Single and paired replacements in a nanobody designed against an MmcQ/YjbR family protein

The target is an MmcQ/YjbR family DNA-binding protein from Opitutae, possibly a single domain of it: MNVSRTSALRPKAVKPEHPLQWLAEPLLDEPTFVLKSWFGGRTLMLRGMHCLFLTTQGEPWQGVLACTFHEHQASLRAEIPALVQHPILRKWLYLPETSEFFERDAKHLVQLVKDRDPRLGIPPSPKKKRAAKKVRFGDKL

The starting binder is a nanobody (VHH): QVQLQESGGGLVQAGGSLRLSCAVSGITLSDYDMYWYRQAPGKQRELVAIISIKGLTAYADSAKGRFTISRDNTKNTVYLQMDNLKPEDTAVYYCNAYRPSLDYWGQGTQVTVSS

In silico complex, binder last:
Amino acid sequence: MNVSRTSALRPKAVKPEHPLQWLAEPLLDEPTFVLKSWFGGRTLMLRGMHCLFLTTQGEPWQGVLACTFHEHQASLRAEIPALVQHPILRKWLYLPETSEFFERDAKHLVQLVKDRDPRLGIPPSPKKKRAAKKVRFGDKL
Amino acid sequence: QVQLQESGGGLVQAGGSLRLSCAVSGITLSDYDMYWYRQAPGKQRELVAIISIKGLTAYADSAKGRFTISRDNTKNTVYLQMDNLKPEDTAVYYCNAYRPSLDYWGQGTQVTVSS
Repeated sequence: MNVSRTSALRPKAVKPEHPLQWLAEPLLDEPTFVLKSWFGGRTLMLRGMHCLFLTTQGEPWQGVLACTFHEHQASLRAEIPALVQHPILRKWLYLPETSEFFERDAKHLVQLVKDRDPRLGIPPSPKKKRAAKKVRFGDKL
Repeated sequence: QVQLQESGGGLVQAGGSLRLSCAVSGITLSDYDMYWYRQAPGKQRELVAIISIKGLTAYADSAKGRFTISRDNTKNTVYLQMDNLKPEDTAVYYCNAYRPSLDYWGQGTQVTVSS
């Protein structure tokens, strides 16, 4: 009989679930969805883009960060007024877990990701390549 | 005429150290959050370190405890001190300057860590 400490009872590659990981459930069926560790939390990625970041490490890392382009931040804040600029990662918007309607607003963000709203999703490679690969096609300045 | 110019990359043995610099011209560094990213061959670019305009810092899990980001606003320069380097740190490292509506990138500097 297995005692509680045997590795046979632990899901193979699965670490303890992140406290906010339930937010990812609507995305689990998406073919390009990736959930992985990032900055002490979890990044929810779709089509190779960081879309949301889940973190419960204490303020100012306690809630959900929305990964967006700066041209979209004003419209996202108008749609979800609880979003604020993150005090350290100011590129992204922040929904603190202490906000009055946190679960509703976090689910709203997840639905935007599932709907492929163009305001969410930051490629890891910003435009990339330009900076790193000056000449893959013989192009150069 | 904004330019971000990284330097300080190179070849280093595992366990060694490097200090990357990002010299910035055409903007006032103190108005910008500064970031270091890296991209290894065949992988997506990943965020490594952040320093906000107020000097608050954050690090990727793989960098925490080994890398230190700092800024010198009088020299308009950002640094990444990388200690105890590992082969997995091999990548092109990019500097990025951000404030709302403005986002500038450097061209990158190669770091190669041999075992």

The site on the target centres on two loop segments, one carrying Phe39 and Gly40 and the other running from Ile88 to Lys91, with Trp38, Trp61 and Pro126 also taking part. The binder meets it with all three CDRs and several framework residues. Numbering is sequential along each chain and follows no antibody scheme.

All structures and outcomes here are computed, and no affinity has been measured. Each step alters the current lead, the best design up to that point, and is compared with it.

Step 1. I53E+Y98H alters the binder's Ile53 in CDR2, which rests on target Arg90, and Tyr98 in CDR3, which lies against Arg90 and Lys91. For binding to the target, the pair is predicted to be strongly detrimental. The variant cannot be placed reliably, so its contacts are unknown. Glutamate might seem a natural partner for arginine, but it gives up a nonpolar surface, and histidine offers a smaller ring than tyrosine. Either or both could be responsible.

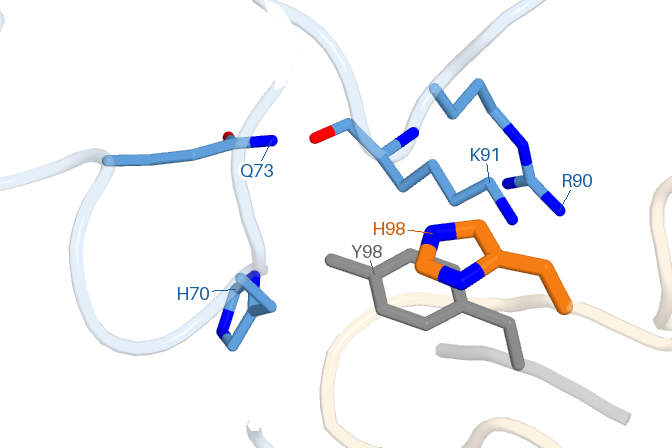
Y98H is shown with target His70, Arg90 and Lys91, with the old side chain gray, the new one orange and target residues blue, as in all close-ups. Each close-up shows one of several predicted models, with close polar atoms joined by dashes; the text goes by what most predictions agree on, which may be fewer bonds.

Step 2. Y35L replaces the CDR1 tyrosine that sits against target Leu89 and Lys91. This variant is expected to bind much less tightly than the current lead. No dependable binding position emerges. Leucine stays hydrophobic, but probably lacks the reach and flat face needed to cover both target side chains.

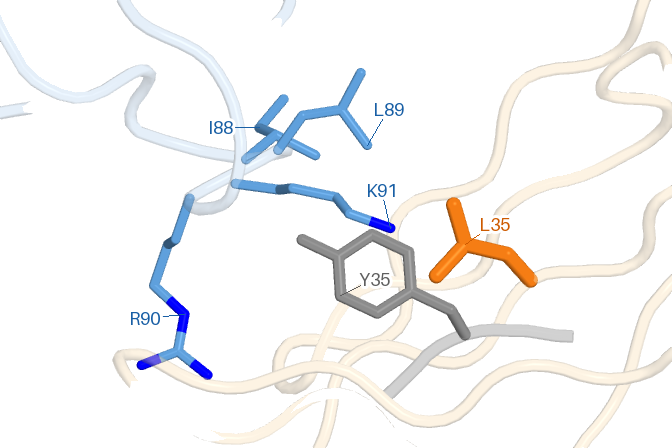
Y35L is shown beside target Ile88, Leu89, Arg90 and Lys91.

Step 3. A58N changes a CDR2 alanine tucked against target Phe39 and Trp61. The modelled complex suggests that the replacement greatly loosens binding. Its geometry is too uncertain to assign contacts. A methyl group suits a close approach to two aromatic rings, whereas a larger, polar amide probably crowds them and loses contact with water.

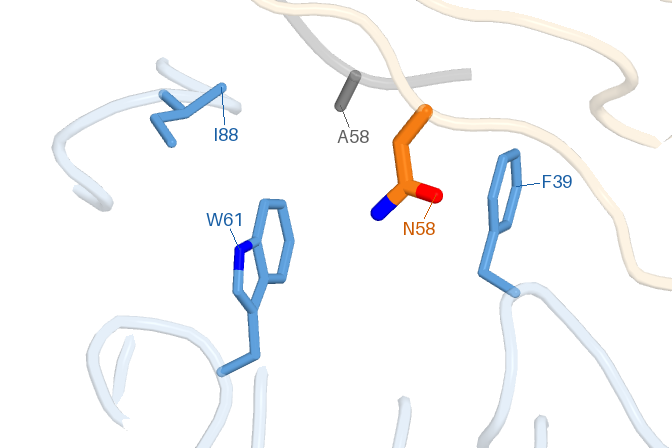
A58N is shown with target Phe39, Trp61 and Ile88.

Step 4. D33N alters the CDR1 aspartate that lies against target Arg90 and forms a salt bridge with it. With D33N introduced, predicted affinity falls sharply. The binder finds no trustworthy placement. Asparagine keeps nearly the same shape without the charge, which points to the salt bridge as the important feature.

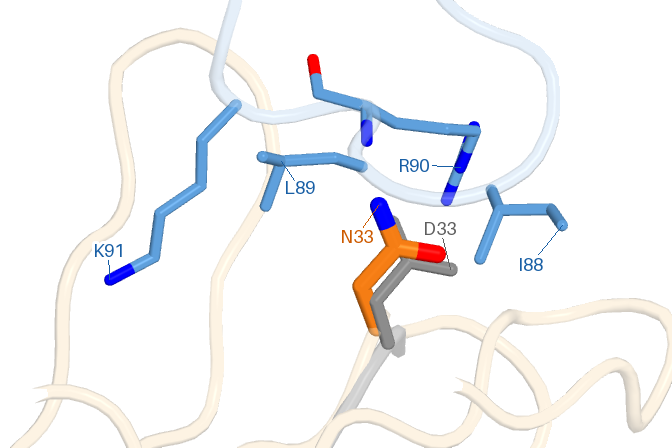
D33N, laid onto the earlier design's pose, is shown with target Leu89, Arg90 and Lys91.

Step 5. S52V+Y98N changes Ser52 in CDR2, which touches target Ile88, and Tyr98, the binder's contact with both Arg90 and Lys91. The computed call is far worse. The arrangement of the complex is unresolved. Valine adds a branch beside Ile88 and asparagine removes an aromatic ring, but their effects cannot be separated.

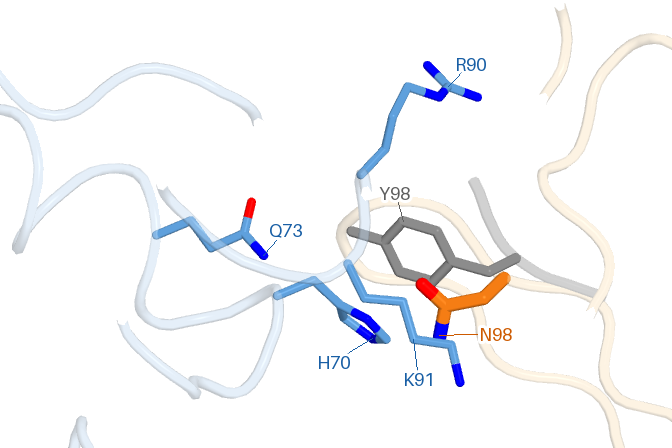
Y98N, overlaid on the earlier design's pose, is shown with target His70, Arg90 and Lys91.

Step 6. S52Y puts a large aromatic group in place of the serine next to target Ile88. If we introduce it, the prediction is much looser binding. No credible docking results. The ring may not fit the space that serine occupies, and crowding could also have contributed with valine in step 5.

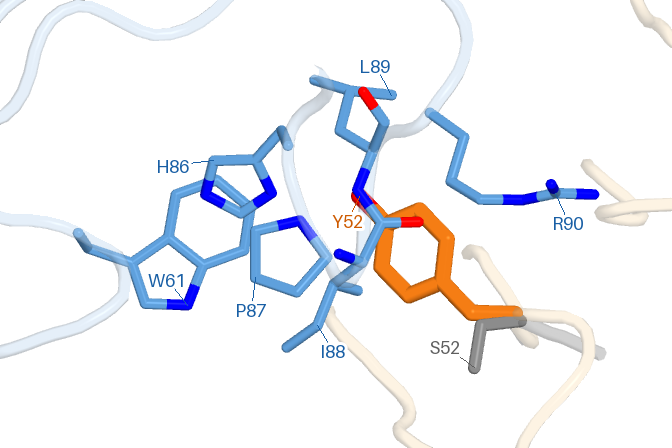
S52Y, laid onto the earlier design's pose, is shown with target Trp61, Pro87, Ile88 and Leu89.

Step 7. D33N+N96Y alters the binder's salt bridge partner for target Arg90 and also Asn96 in CDR3, which hydrogen bonds to Lys91. The combination is predicted to be highly detrimental to binding. Its contacts cannot be read with confidence. D33N alone already causes a large drop, so this step shows only that tyrosine at position 96 does not rescue it.

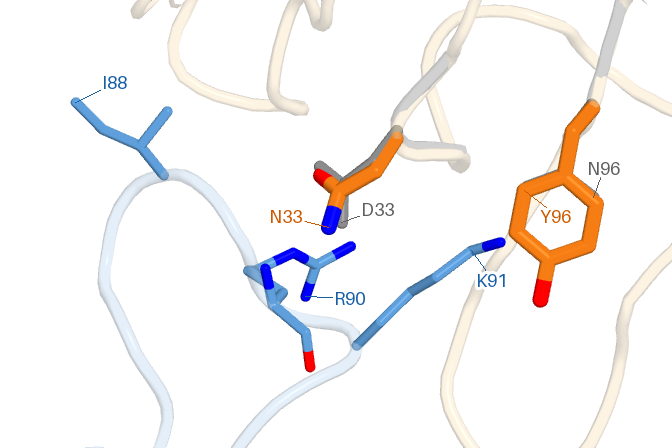
D33N+N96Y, overlaid on the earlier design's pose, is shown with target Ile88, Arg90 and Lys91.

Step 8. D33L puts a hydrocarbon side chain in place of the aspartate paired with target Arg90. The variant is predicted to bind far less tightly than the current lead, which is still the starting design. The model settles on no clear placement. Since neither a neutral amide nor a nonpolar group stands in for Asp33, the negative charge appears to be what Arg90 needs.

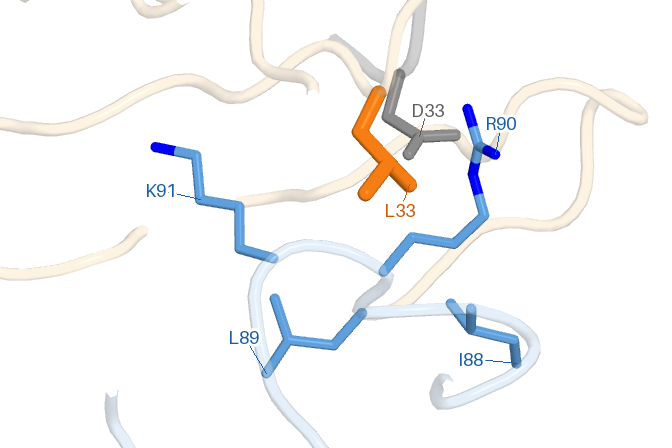
D33L, laid onto the earlier design's pose, is shown with target Leu89, Arg90 and Lys91.

Step 9. K54N replaces a CDR2 lysine that has no consistent contact with the target. The modelled complex suggests that it tightens binding, and the variant becomes the current lead. Asn54 only grazes target Pro87, and the binder shifts its position. So faint a contact does not explain the gain. Removing a positive charge near a basic site may help, as may a change in loop shape.

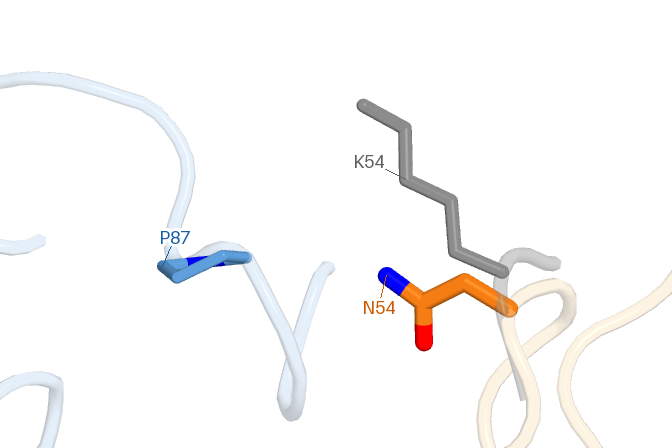
K54N is shown with target Pro87.

Step 10. Y98S shortens the CDR3 tyrosine, which in the shifted lead rests on target Lys91. With Y98S introduced, computed affinity falls, and the lead is unchanged. Ser98 still touches Lys91 and adds a hydrogen bond to target His70, while the binder's Asp103 gains a salt bridge to Lys91. However, binder Tyr35 loses its contact with Leu89, Tyr37 its hydrogen bond to Lys91, and Ile50 its contact with Phe39. The tyrosine probably helps seat the whole interface, and the new polar bonds seem not to make up for these losses.

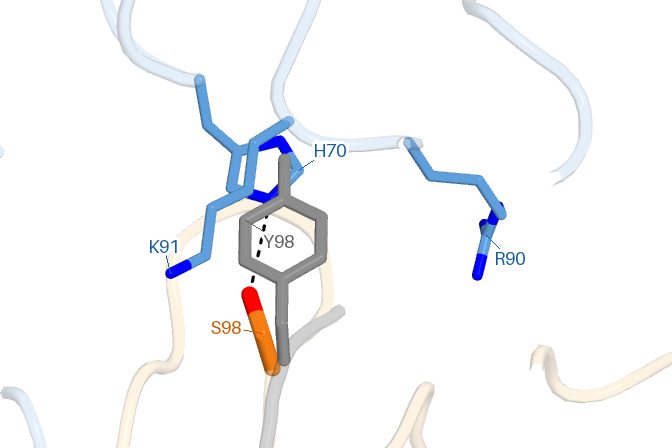
Y98S is shown with target His70, Arg90 and Lys91.

Step 11. P100K replaces a CDR3 proline that leans on target His70. The predicted call is better, and P100K joins K54N in the current lead. Lys100 leans on the same histidine, so the contacts offer no clear explanation. Releasing proline's backbone constraint may let the loop settle more comfortably. The result also argues against a simple rule that less positive charge is always better.

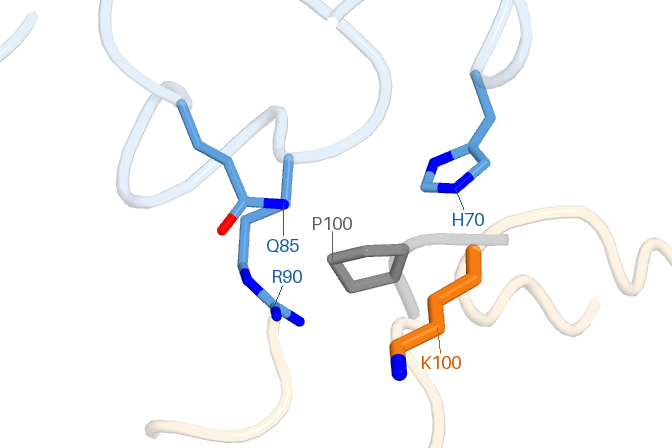
P100K is shown with target His70, Gln85 and Arg90.

Step 12. A58Q lengthens the CDR2 alanine that faces target Phe39 and Trp61. If we introduce it, we expect far looser binding. The variant has no well-defined place on the target. Glutamine is more flexible than the asparagine of step 3 but fares similarly, suggesting that this aromatic patch tolerates added bulk or polarity poorly.

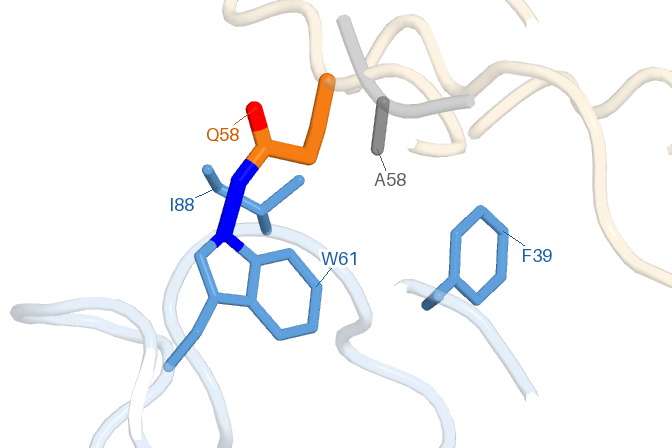
A58Q is shown with target Phe39, Trp61 and Ile88.

Step 13. L102E changes a CDR3 leucine that makes no lasting contact with the target. For binding, it is predicted to be about neutral, and it is not carried forward. The binder moves, but Glu102 finds no stable partner either. An added acid apparently contributes little unless it can reach a basic residue.

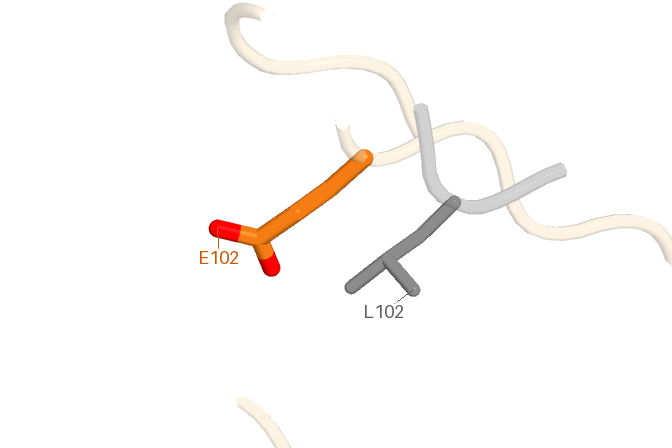
L102E is shown with no target residue close enough to be drawn.

Step 14. L56Y+D103R alters Leu56 in CDR2, which sits on target Ile88, and Asp103 in CDR3, which in this lead only brushes target Lys91, Lys129 and Arg130. The variant is predicted to bind much less tightly than the current lead. Its orientation on the target is uncertain. Arginine among these basic residues could be repelled, and tyrosine could crowd Ile88, but neither replacement is tested alone.

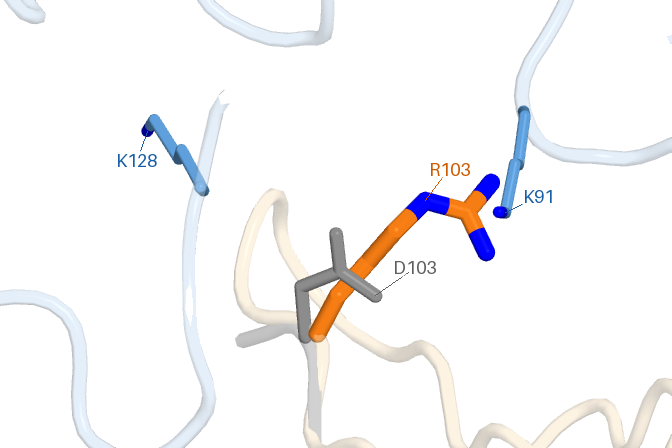
D103R, overlaid on the earlier design's pose, is shown with target Lys91 and Lys128.

Step 15. Y98L puts an aliphatic side chain in place of the CDR3 tyrosine lying on target Lys91. The modelling suggests that it loosens binding severely. No reliable complex is obtained. Together with the serine result, this implies that hydrophobicity alone is insufficient and that tyrosine's ring, length or hydroxyl matters. The paired histidine and asparagine variants are consistent with that reading.

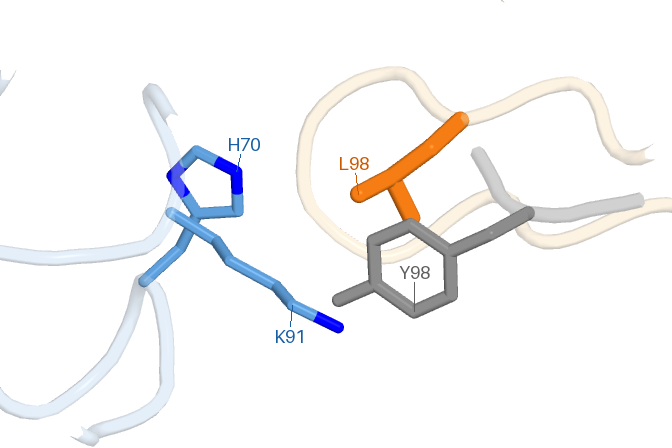
Y98L is shown with target His70 and Lys91.

Step 16. Y59F+S101G removes a hydroxyl from Tyr59 in CDR2, which skims target Phe39, and the side chain from Ser101 in CDR3, which skims His70. With the pair introduced, predicted affinity rises, and both replacements enter the current lead. The new residues touch the same partners just as lightly, but the binder's Asp103 now forms a salt bridge with target Lys91. Glycine may give CDR3 the freedom to make that bridge, although the credit cannot be assigned to either replacement alone.

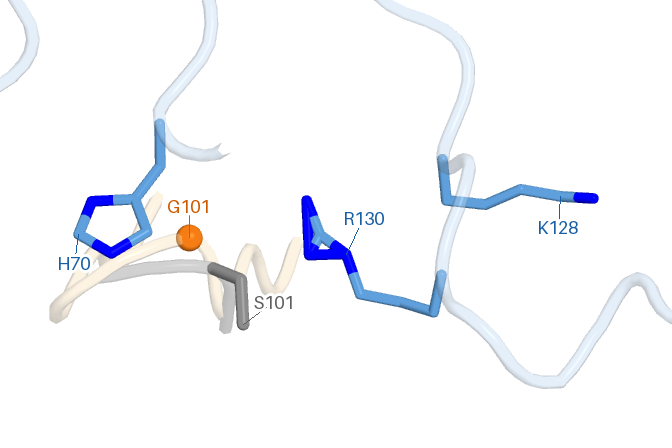
S101G is shown with target His70, Lys128 and Arg130.

The best design overall carries K54N+Y59F+P100K+S101G. It is predicted to bind far better than the start, and its interface is modelled with confidence.

Final sequence: QVQLQESGGGLVQAGGSLRLSCAVSGITLSDYDMYWYRQAPGKQRELVAIISINGLTAFADSAKGRFTISRDNTKNTVYLQMDNLKPEDTAVYYCNAYRKGLDYWGQGTQVTVSS

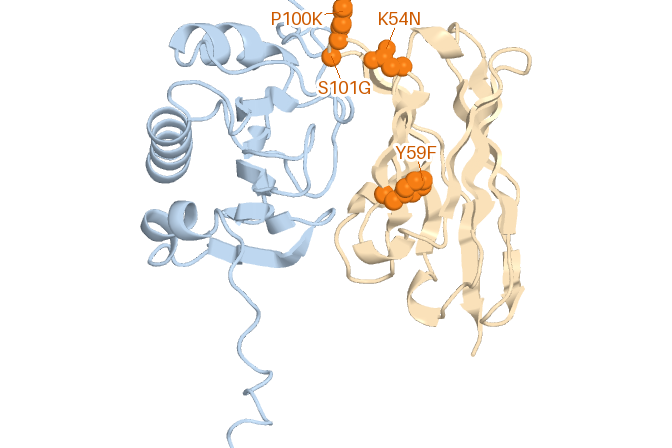
The whole final complex is shown with the target pale blue, the binder pale orange and the side chains that differ from the start as orange spheres.

The predictions favor a binder that answers the target's Arg90 and Lys91 with both charge and packing. Arg90 takes an acid at binder position 33, with Ile53 alongside. Lys91 is served by tyrosines at 35 and 98, hydrogen bonds from Tyr37 and Asn96, and a salt bridge from Asp103. The target's nonpolar surface favors a small alanine at 58 against Phe39 and Trp61, and probably a small residue at 52. Binder Leu47, Ile50, Leu56 and Ala60 cover Trp38, Phe39, Ile88 and Leu89 between them, Asp61 bonds to the backbone of Gly40, and Gln44 and Trp105 meet Pro124 and Pro126. The support is strongest for binder positions 33, 35, 52, 58 and 98, which are tested singly.

The predictions argue against neutralizing Asp33, trading Tyr35 or Tyr98 for smaller side chains, putting an amide at 58, or adding a bulky ring at 52. They favor keeping the central contacts and varying the loop residues at the rim, where all the retained replacements lie.